# Minibinder substitutions against peptidylprolyl isomerase

Target, peptidylprolyl isomerase: MRLEAVRCVAVLLLAVSCTAEEEKKKEKVKKLQIGVKKRVDNCTLKSRRGDLLHMHYAGKLEDGTEFDSSYPRGQPLTFTLGSGQVIRGWDQGLIGMCEGEKRKLVIPSDLGYGASGAPPKIPAHATLVFEVELVKIERKEEL

Starting binder: DEEYEERLSREAERRMRRLIREIRKNPEDSNRLVVMHYMVKFRRLEKRLSKRFRELFKEFERAAEEFLSQ

Predicted structure:
Amino acid sequence: MRLEAVRCVAVLLLAVSCTAEEEKKKEKVKKLQIGVKKRVDNCTLKSRRGDLLHMHYAGKLEDGTEFDSSYPRGQPLTFTLGSGQVIRGWDQGLIGMCEGEKRKLVIPSDLGYGASGAPPKIPAHATLVFEVELVKIERKEEL
Amino acid sequence: DEEYEERLSREAERRMRRLIREIRKNPEDSNRLVVMHYMVKFRRLEKRLSKRFRELFKEFERAAEEFLSQ
């Protein structure tokens, strides 16, 4: 009885310590991280909400497993920025891009596919790593 | 109101049927990121909408998983 009580307390203390460290990692990962991999100097047209973007991408899980890429198909994804046609991490992380710019996005699950994931490719609570390339911006002009 | 929810359910069903058709008929024109995104959007609606919607969503999941596994 006393040995089992000691084991239960030790397990609980270890579980609490692991939980605290995991929350620090989750807190660190909960932010969208944006890195510029290729700059484009002196661009005058930068992406904004409402633009139709043509975007090449390669998407990977944290362990490096690639779940999708547009490059083998040779056709960029076309979507309206800020419209909810893509995950929130893209709608937030692709603002202010120049044509030809390349970015690396590290997207926490809250801005990705969440607790449910997207089977079979995306597990629950997945952090996503995207490398993206803005091919073209189409913007409607008032005439 | 029940009429509003039924209208939303029918609209979501029409979009889901169209998406199923597109990923099966024109897989080369379909995008994996968009399909994965809609899996999440439709799943969030599954319990709130009609039994008909939930049955169609199971068919969508099968079509999407088949498409994504290629």
């Amino acid at each position: 009885m006393r040995l089992e009580a000691v084991r239960c307390v030790a397990v609980l203390l270890l579980a609490v310590s692991c939980t605290a460290e995991e929350e620090k990692k989750k807190e660190k990962v909960k932010k969208l991280q944006i890195g510029v991999k290729k700059r484009v100097d002196n661009c005058t047209l930068k992406s904004r909400r409402g633009d139709l973007l043509h975007m090449h991408y390669a998407g990977k899980l944290e362990d490096g497993t690639e779940f999708d890429s547009s490059y083998p198909r040779g056709q960029p994804l076309t979507f309206t920025l800020g419209s909810g046609q893509v995950i929130r991490g893209w709608d937030q992380g692709l603002i202010g891009m120049c044509e030809g710019e390349k970015r690396k996005l590290v997207i926490p699950s809250d801005l990705g596919y969440g607790a449910s994931g997207a089977p079979p490719k995306i597990p629950a609570h997945a952090t996503l790593v995207f490398e993206v390339e803005l091919v073209k911006i189409e913007r409607k002009e008032e005439l | 109101d029940e009429e509003y929810e039924e209208r939303l359910s029918r609209e979501a069903e029409r979009r889901m049927r169209r998406l199923i058709r597109e990923i099966r008929k024109n897989p080369e024109d379909s995008n994996r990121l968009v399909v994965m995104h809609y899996m999440v959007k439709f799943r969030r609606l599954e319990k709130r909408l009609s039994k008909r919607f939930r049955e169609l969503f199971k068919e969508f999941e099968r079509a999407a998983e088949e498409f994504l596994s290629q």

All structures here, and all gains, losses and ties, are computed estimates rather than measurements.

## Helix 2 and the aromatic pocket

Trial 1, L33I, is predicted to bind much better than the starting design. In helix 2 of the binder, Leu33 rests against the target's aromatic Tyr57, Trp90 and Phe130. Ile33 keeps these partners, adds target Asp68 and Leu77, and makes a hydrogen bond from its backbone to target Tyr113. The two side chains are equal in size, so the gain probably comes from shape, with a branch nearer the backbone fitting this pocket more closely. The L33I design becomes the current lead.

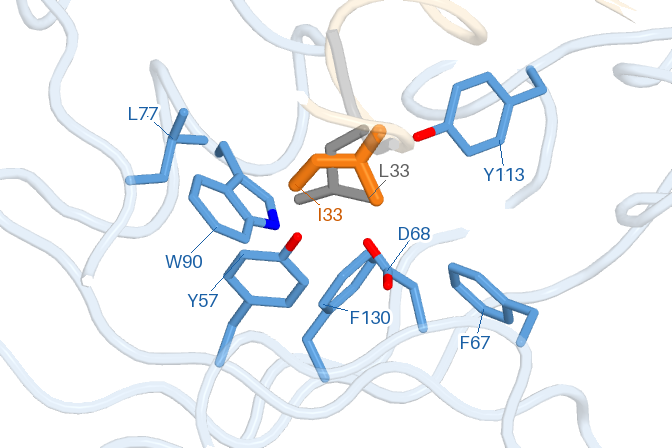
L33I, with the old side chain in gray, the new one in orange, and target residues including Tyr57, Trp90, Tyr113 and Phe130 in blue. Throughout, dashed lines are the polar contacts of just the one model drawn; the discussion ignores those that don't recur across predictions.

Trial 2, V34S, is strongly disfavored by the calculation. Binder Val34, next along helix 2, lies against target Leu77, and with serine there the model cannot place the binder reliably. A small polar group is likely a poor replacement for valine's methyl groups beside a leucine. Val34 stays.

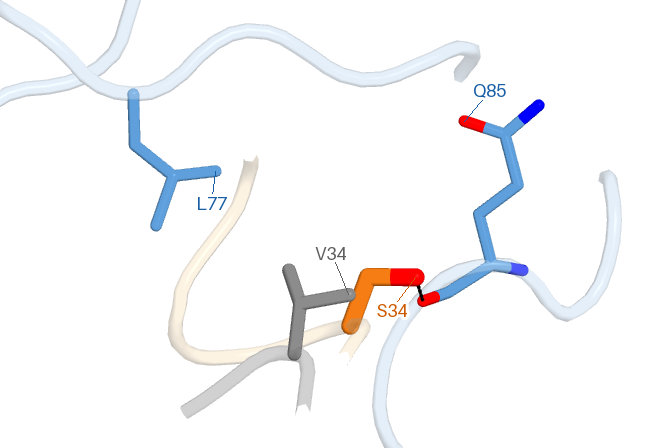
V34S, shown with target Leu77 and Gln85.

In trial 3, N31S+M36L is predicted to bind worse. Asn31, in the binder loop before helix 2, hydrogen bonds to target Tyr57 and touches Leu77; Ser31 trades both for a hydrogen bond to target Arg73. In helix 2, Met36 lies among target Phe67, Tyr113, Ala118, Lys121 and Ile122, of which Leu36 retains only Tyr113 and Ala118. Elsewhere, binder Val40 gains target Ala118, while binder Leu68 loses target Pro120. Either substitution could account for the decline, and neither is kept.

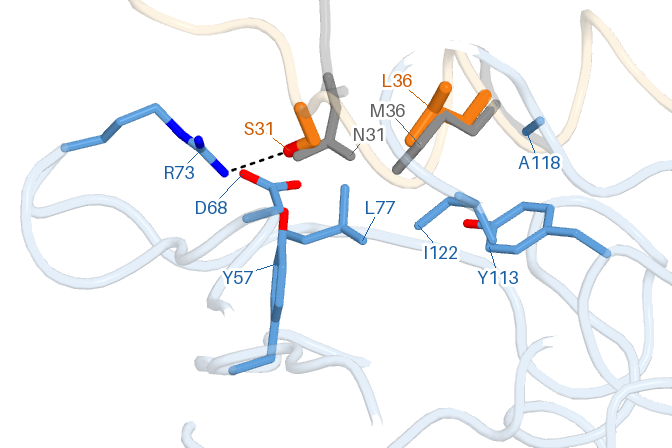
N31S+M36L, with target residues including Tyr57, Arg73, Leu77, Tyr113 and Ile122.

## Helix 2 along the target's Tyr113 to Pro119 stretch

Trial 4, M39R, makes the design far less likely to bind, by the model. Binder Met39 only grazes target Pro119, yet the arginine variant has no dependable predicted complex. Losing so light a contact does not explain the result, though a bulky charged group may be hard to accommodate beside this nonpolar piece of target loop. The lead keeps Met39.

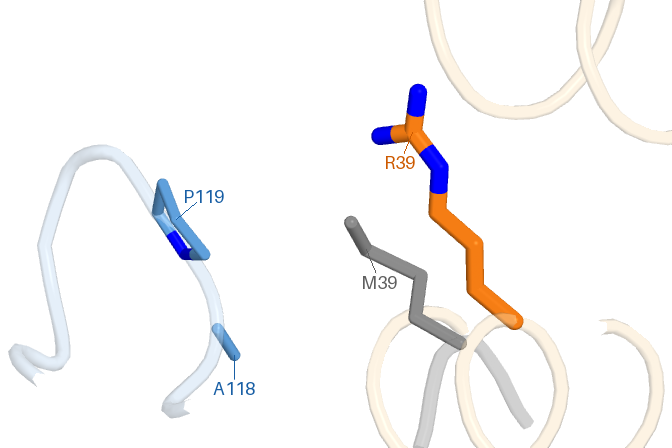
M39R, shown with target Ala118 and Pro119.

V40M, in trial 5, is predicted to be strongly deleterious. Both valine and methionine at this helix 2 position lean on target Tyr113. The difference appears at binder Ile33, which loses its contact with target Leu77 and its backbone hydrogen bond to Tyr113. The longer side chain may nudge the helix enough to unsettle the pocket two turns away. Val40 is retained.

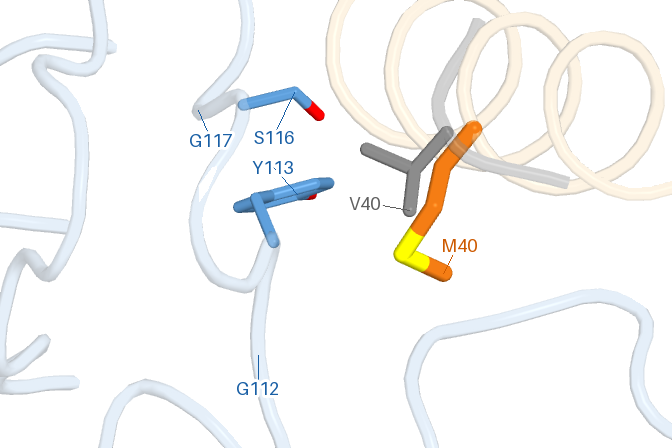
V40M, with target Gly112, Tyr113, Ser116 and Gly117.

## Helix 3 and the target's proline loop

Trial 6, E65Y, is favored by the calculation. Glu65 in binder helix 3 hardly reaches target Pro119, whereas Tyr65 lies against both Pro119 and Pro120. Aromatic rings often pair well with proline rings, and removing a charge from beside this nonpolar surface may also help. The current lead now carries L33I+E65Y.

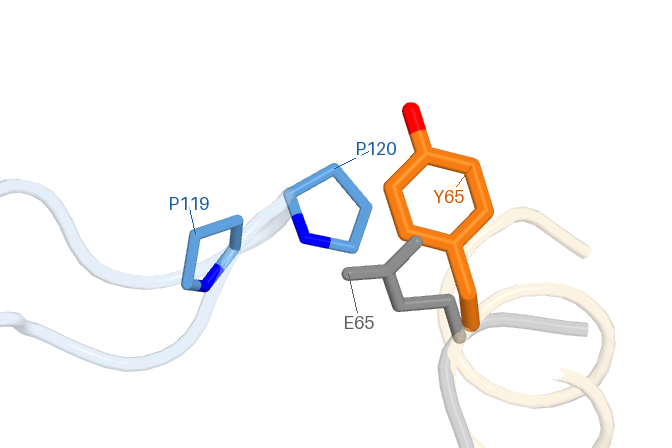
E65Y, shown with target Pro119 and Pro120.

With L68R, trial 7 is predicted to bind much worse. One turn further along helix 3, binder Leu68 contacts target Pro120 and Lys121. The arginine variant cannot be docked with confidence, plausibly because it gives up a compact nonpolar contact and brings a positive charge toward the lysine. The lead is unchanged.

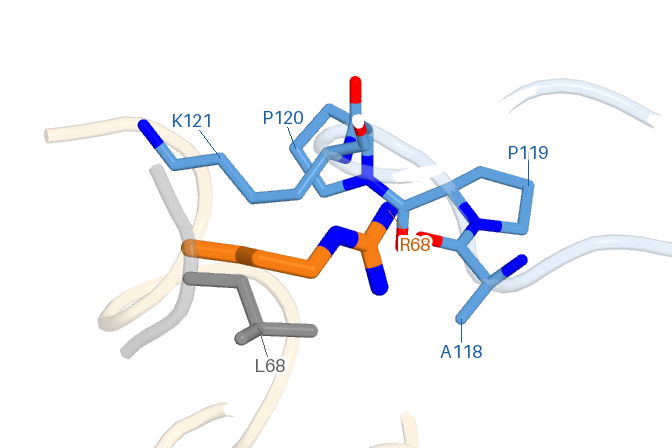
L68R laid onto the earlier design's pose, with target Ala118, Pro119, Pro120 and Lys121.

The calculation also strongly disfavors L68W in trial 8. Tryptophan is uncharged and largely hydrophobic, but it too leaves the binder's placement uncertain. Charge therefore cannot be the only concern at this position; the broad indole ring may not fit where leucine meets target Pro120 and Lys121. Leu68 stays.

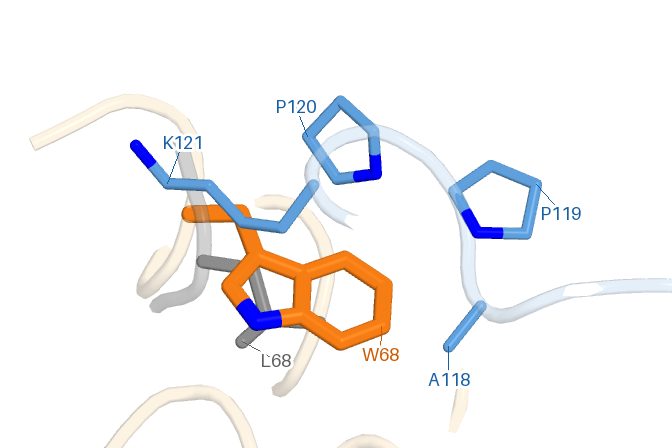
L68W superimposed on the earlier design's pose, with the target loop from Ala118 to Lys121.

## The middle of helix 2

Trial 9, M36F, is far less likely to bind, by the model. In the current lead, binder Met36 fits among target Phe67, Tyr113, Ala118 and Ile122, while the phenylalanine variant yields no trustworthy arrangement. Aromatic neighbors do not guarantee room for another ring, and this groove probably needs methionine's slender, flexible chain. The substitution is dropped.

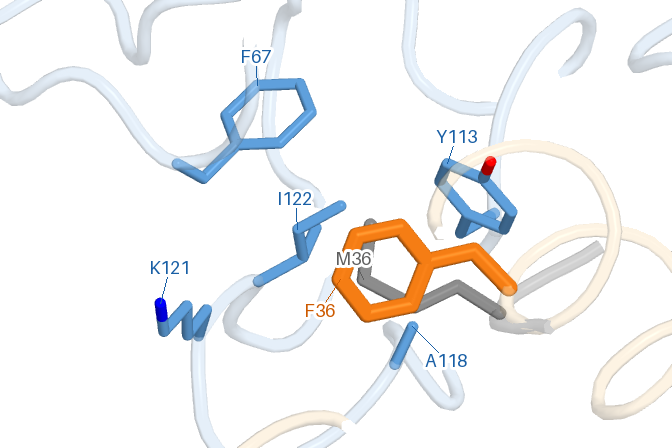
M36F, with target Phe67, Tyr113, Ala118, Lys121 and Ile122.

In trial 10, K41Y is predicted to be deleterious. Binder Lys41 hydrogen bonds to the backbone of target Gly84, but Tyr41 finds no lasting partner. Further off, binder Asn31 loses a hydrogen bond to target Arg73, and binder Arg32 loses those to target Phe67 and Asp68. Binder Met39 gains target Ala118, and binder Arg43 touches and hydrogen bonds to target Ser116, apparently without making up the difference. Lys41 may help set the angle of the whole helix, and it remains in the lead.

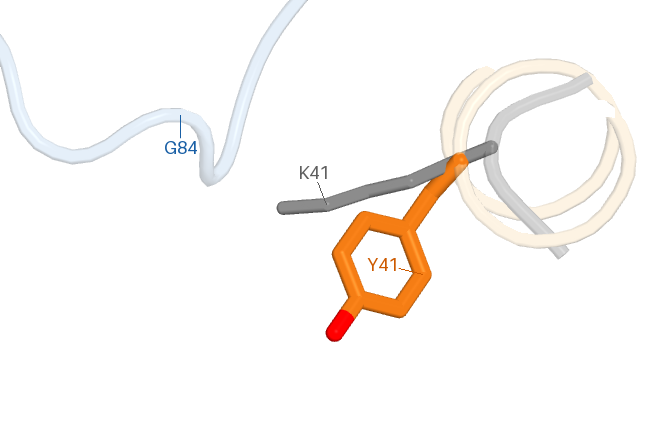
K41Y, shown with target Gly84.

Trial 11, M39G, is predicted to be neutral. Binder Met39's faint touch on target Pro119 disappears, and glycine makes no persistent contact in its place. The methionine side chain thus seems dispensable, which suggests that M39R suffers from what arginine introduces. With no advantage to glycine, the lead keeps Met39.

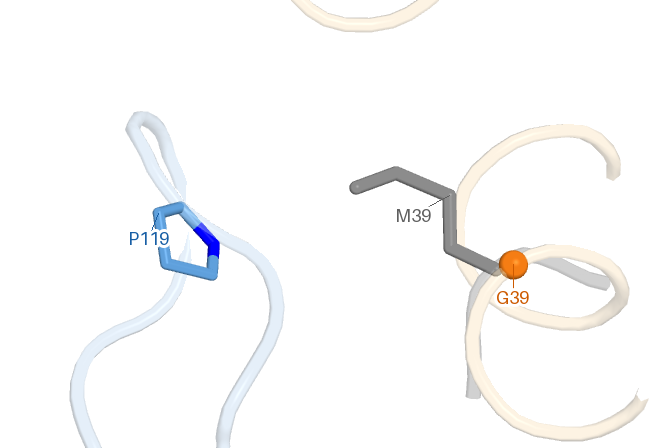
M39G, shown with target Pro119.

## The binder loop near target Arg73

S30E, trial 12, is predicted to bind worse. Binder Ser30 only brushes target Arg73, and Glu30 forms no stable contact despite carrying the opposite charge to that arginine. Binder Arg32 loses its hydrogen bond to the backbone of target Phe67, and binder Ile33 loses both its Phe67 contact and its backbone hydrogen bond to target Tyr113. Binder Met39 and Arg43 pick up target Ala118 and Ser116, respectively, while binder Arg44 comes near the similarly charged target Arg88. The cost seems to lie in a shift of helix 2. Ser30 is retained.

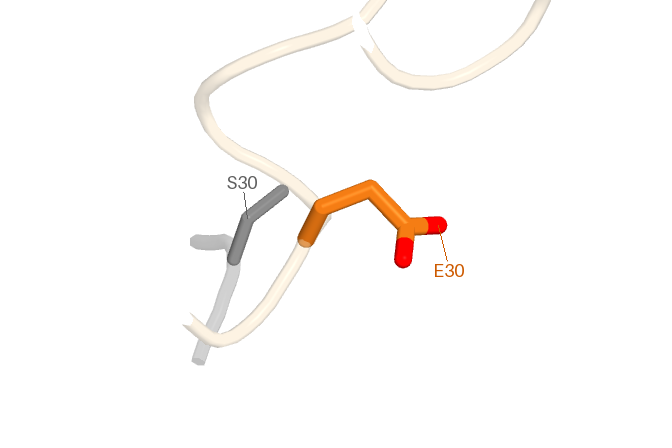
S30E, with no target residue near enough to be drawn.

Trial 13, S30M, is neither favored nor disfavored by the calculation. Like serine, methionine makes only glancing contact with target Arg73. This loop position appears to tolerate a longer side chain, so glutamate's charge is a likelier problem than its size. The lead does not change.

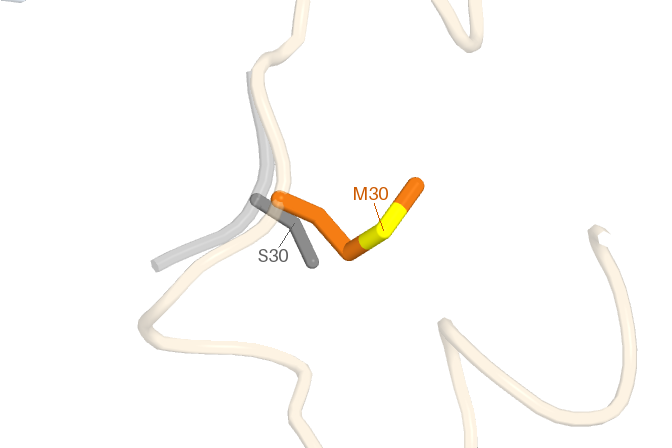
S30M, with no target residue within drawing range.

## Contacts around target Phe67 and Lys121

Trial 14, M36I, is predicted to be strongly deleterious. Binder Met36 reaches target Phe67, Tyr113, Ala118 and Ile122, but with isoleucine the model settles on no convincing complex. Together with M36F and the reduced contacts of Leu36, this suggests that hydrophobicity alone is insufficient and that the groove prefers a long, unbranched chain. Met36 stays.

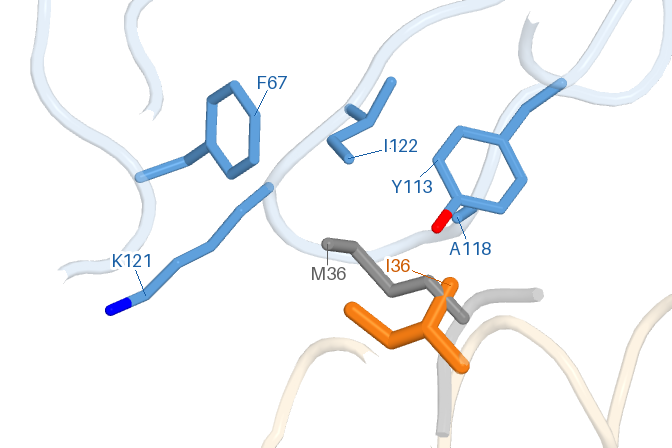
M36I, with target Phe67, Tyr113, Ala118, Lys121 and Ile122.

In trial 15, L68F leaves the design much less likely to bind, by the model. Binder Leu68 sits against target Pro120 and Lys121, whereas no reliable binding geometry emerges with phenylalanine. Arginine, tryptophan and phenylalanine are all larger than leucine, so limited room is a reasonable common explanation. The lead keeps Leu68.

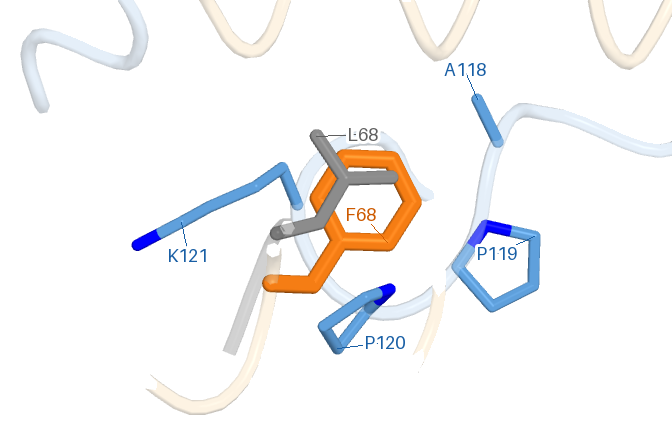
L68F placed on the earlier design's pose, with target Ala118, Pro119, Pro120 and Lys121.

Trial 16, R32K+Y65I, is predicted to bind better. At the start of binder helix 2, Lys32 preserves arginine's contact with target Asp68 and the hydrogen bond from its own backbone to that residue. It gives up a hydrogen bond to the backbone of target Phe67. Arg32 holds its charge close to target Lys121; Lys32 instead rests against that residue, with its charge near another positive target residue, Arg73.

In helix 3, Ile65 only skims target Pro119, where Tyr65 covers both Pro119 and Pro120, and elsewhere binder Met39 gains target Ala118. These mixed changes do not clearly explain the improvement, and neither substitution can be credited alone. Both are carried forward.

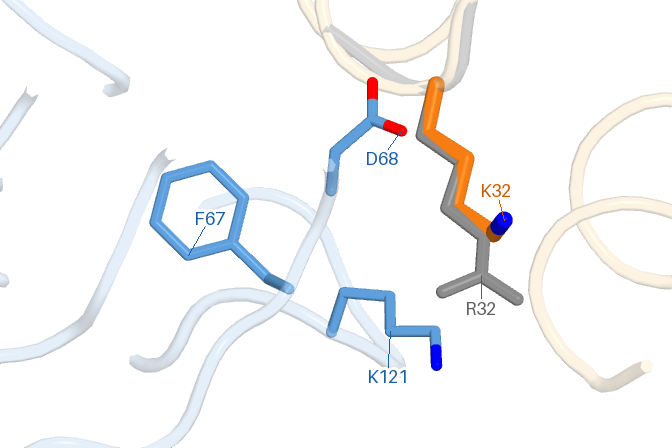
R32K, shown with target Phe67, Asp68 and Lys121.

## The whole interface

The best design overall carries R32K+L33I+E65I relative to the start. It is predicted to bind much better than the starting binder, and its interface is modelled with confidence.

Final binder: DEEYEERLSREAERRMRRLIREIRKNPEDSNKIVVMHYMVKFRRLEKRLSKRFRELFKEFERAAIEFLSQ

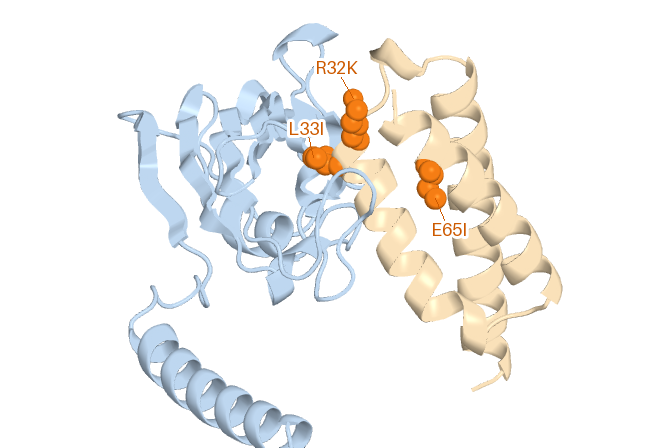
The final complex, with the target in pale blue, the binder in pale orange, and side chains that differ from the start as orange spheres.

The predictions favor a binder whose helix 2 presents closely fitted nonpolar side chains. Isoleucine is preferred to leucine at position 33, in the pocket lined by target Tyr57, Phe67, Trp90 and Phe130. Position 36 does best with flexible methionine, and positions 34 and 40 with compact valines against target Leu77 and Tyr113. On helix 3, position 68 favors leucine against target Pro120 and Lys121.

Polar contacts border this core. Binder Lys41 hydrogen bonds to the backbone of target Gly84, and binder Asn31 to target Tyr57 and Arg73. Binder His37 hydrogen bonds to the backbone of target Gly84 and Val86, and binder Tyr38 touches target Gln85, though neither position is tested. Lys32 and Ile65 are favored as a pair, and tyrosine is preferred to glutamate at 65, which hints that an uncharged side chain suits the target's prolines.

The calculations argue against branched or aromatic residues at binder position 36, larger ones at 40 and 68, serine at 34 and tyrosine at 41. Positions 30 and 39 accept the uncharged replacements tried, but glutamate at 30 and arginine at 39 are disfavored, even though the original side chains make little contact with the target.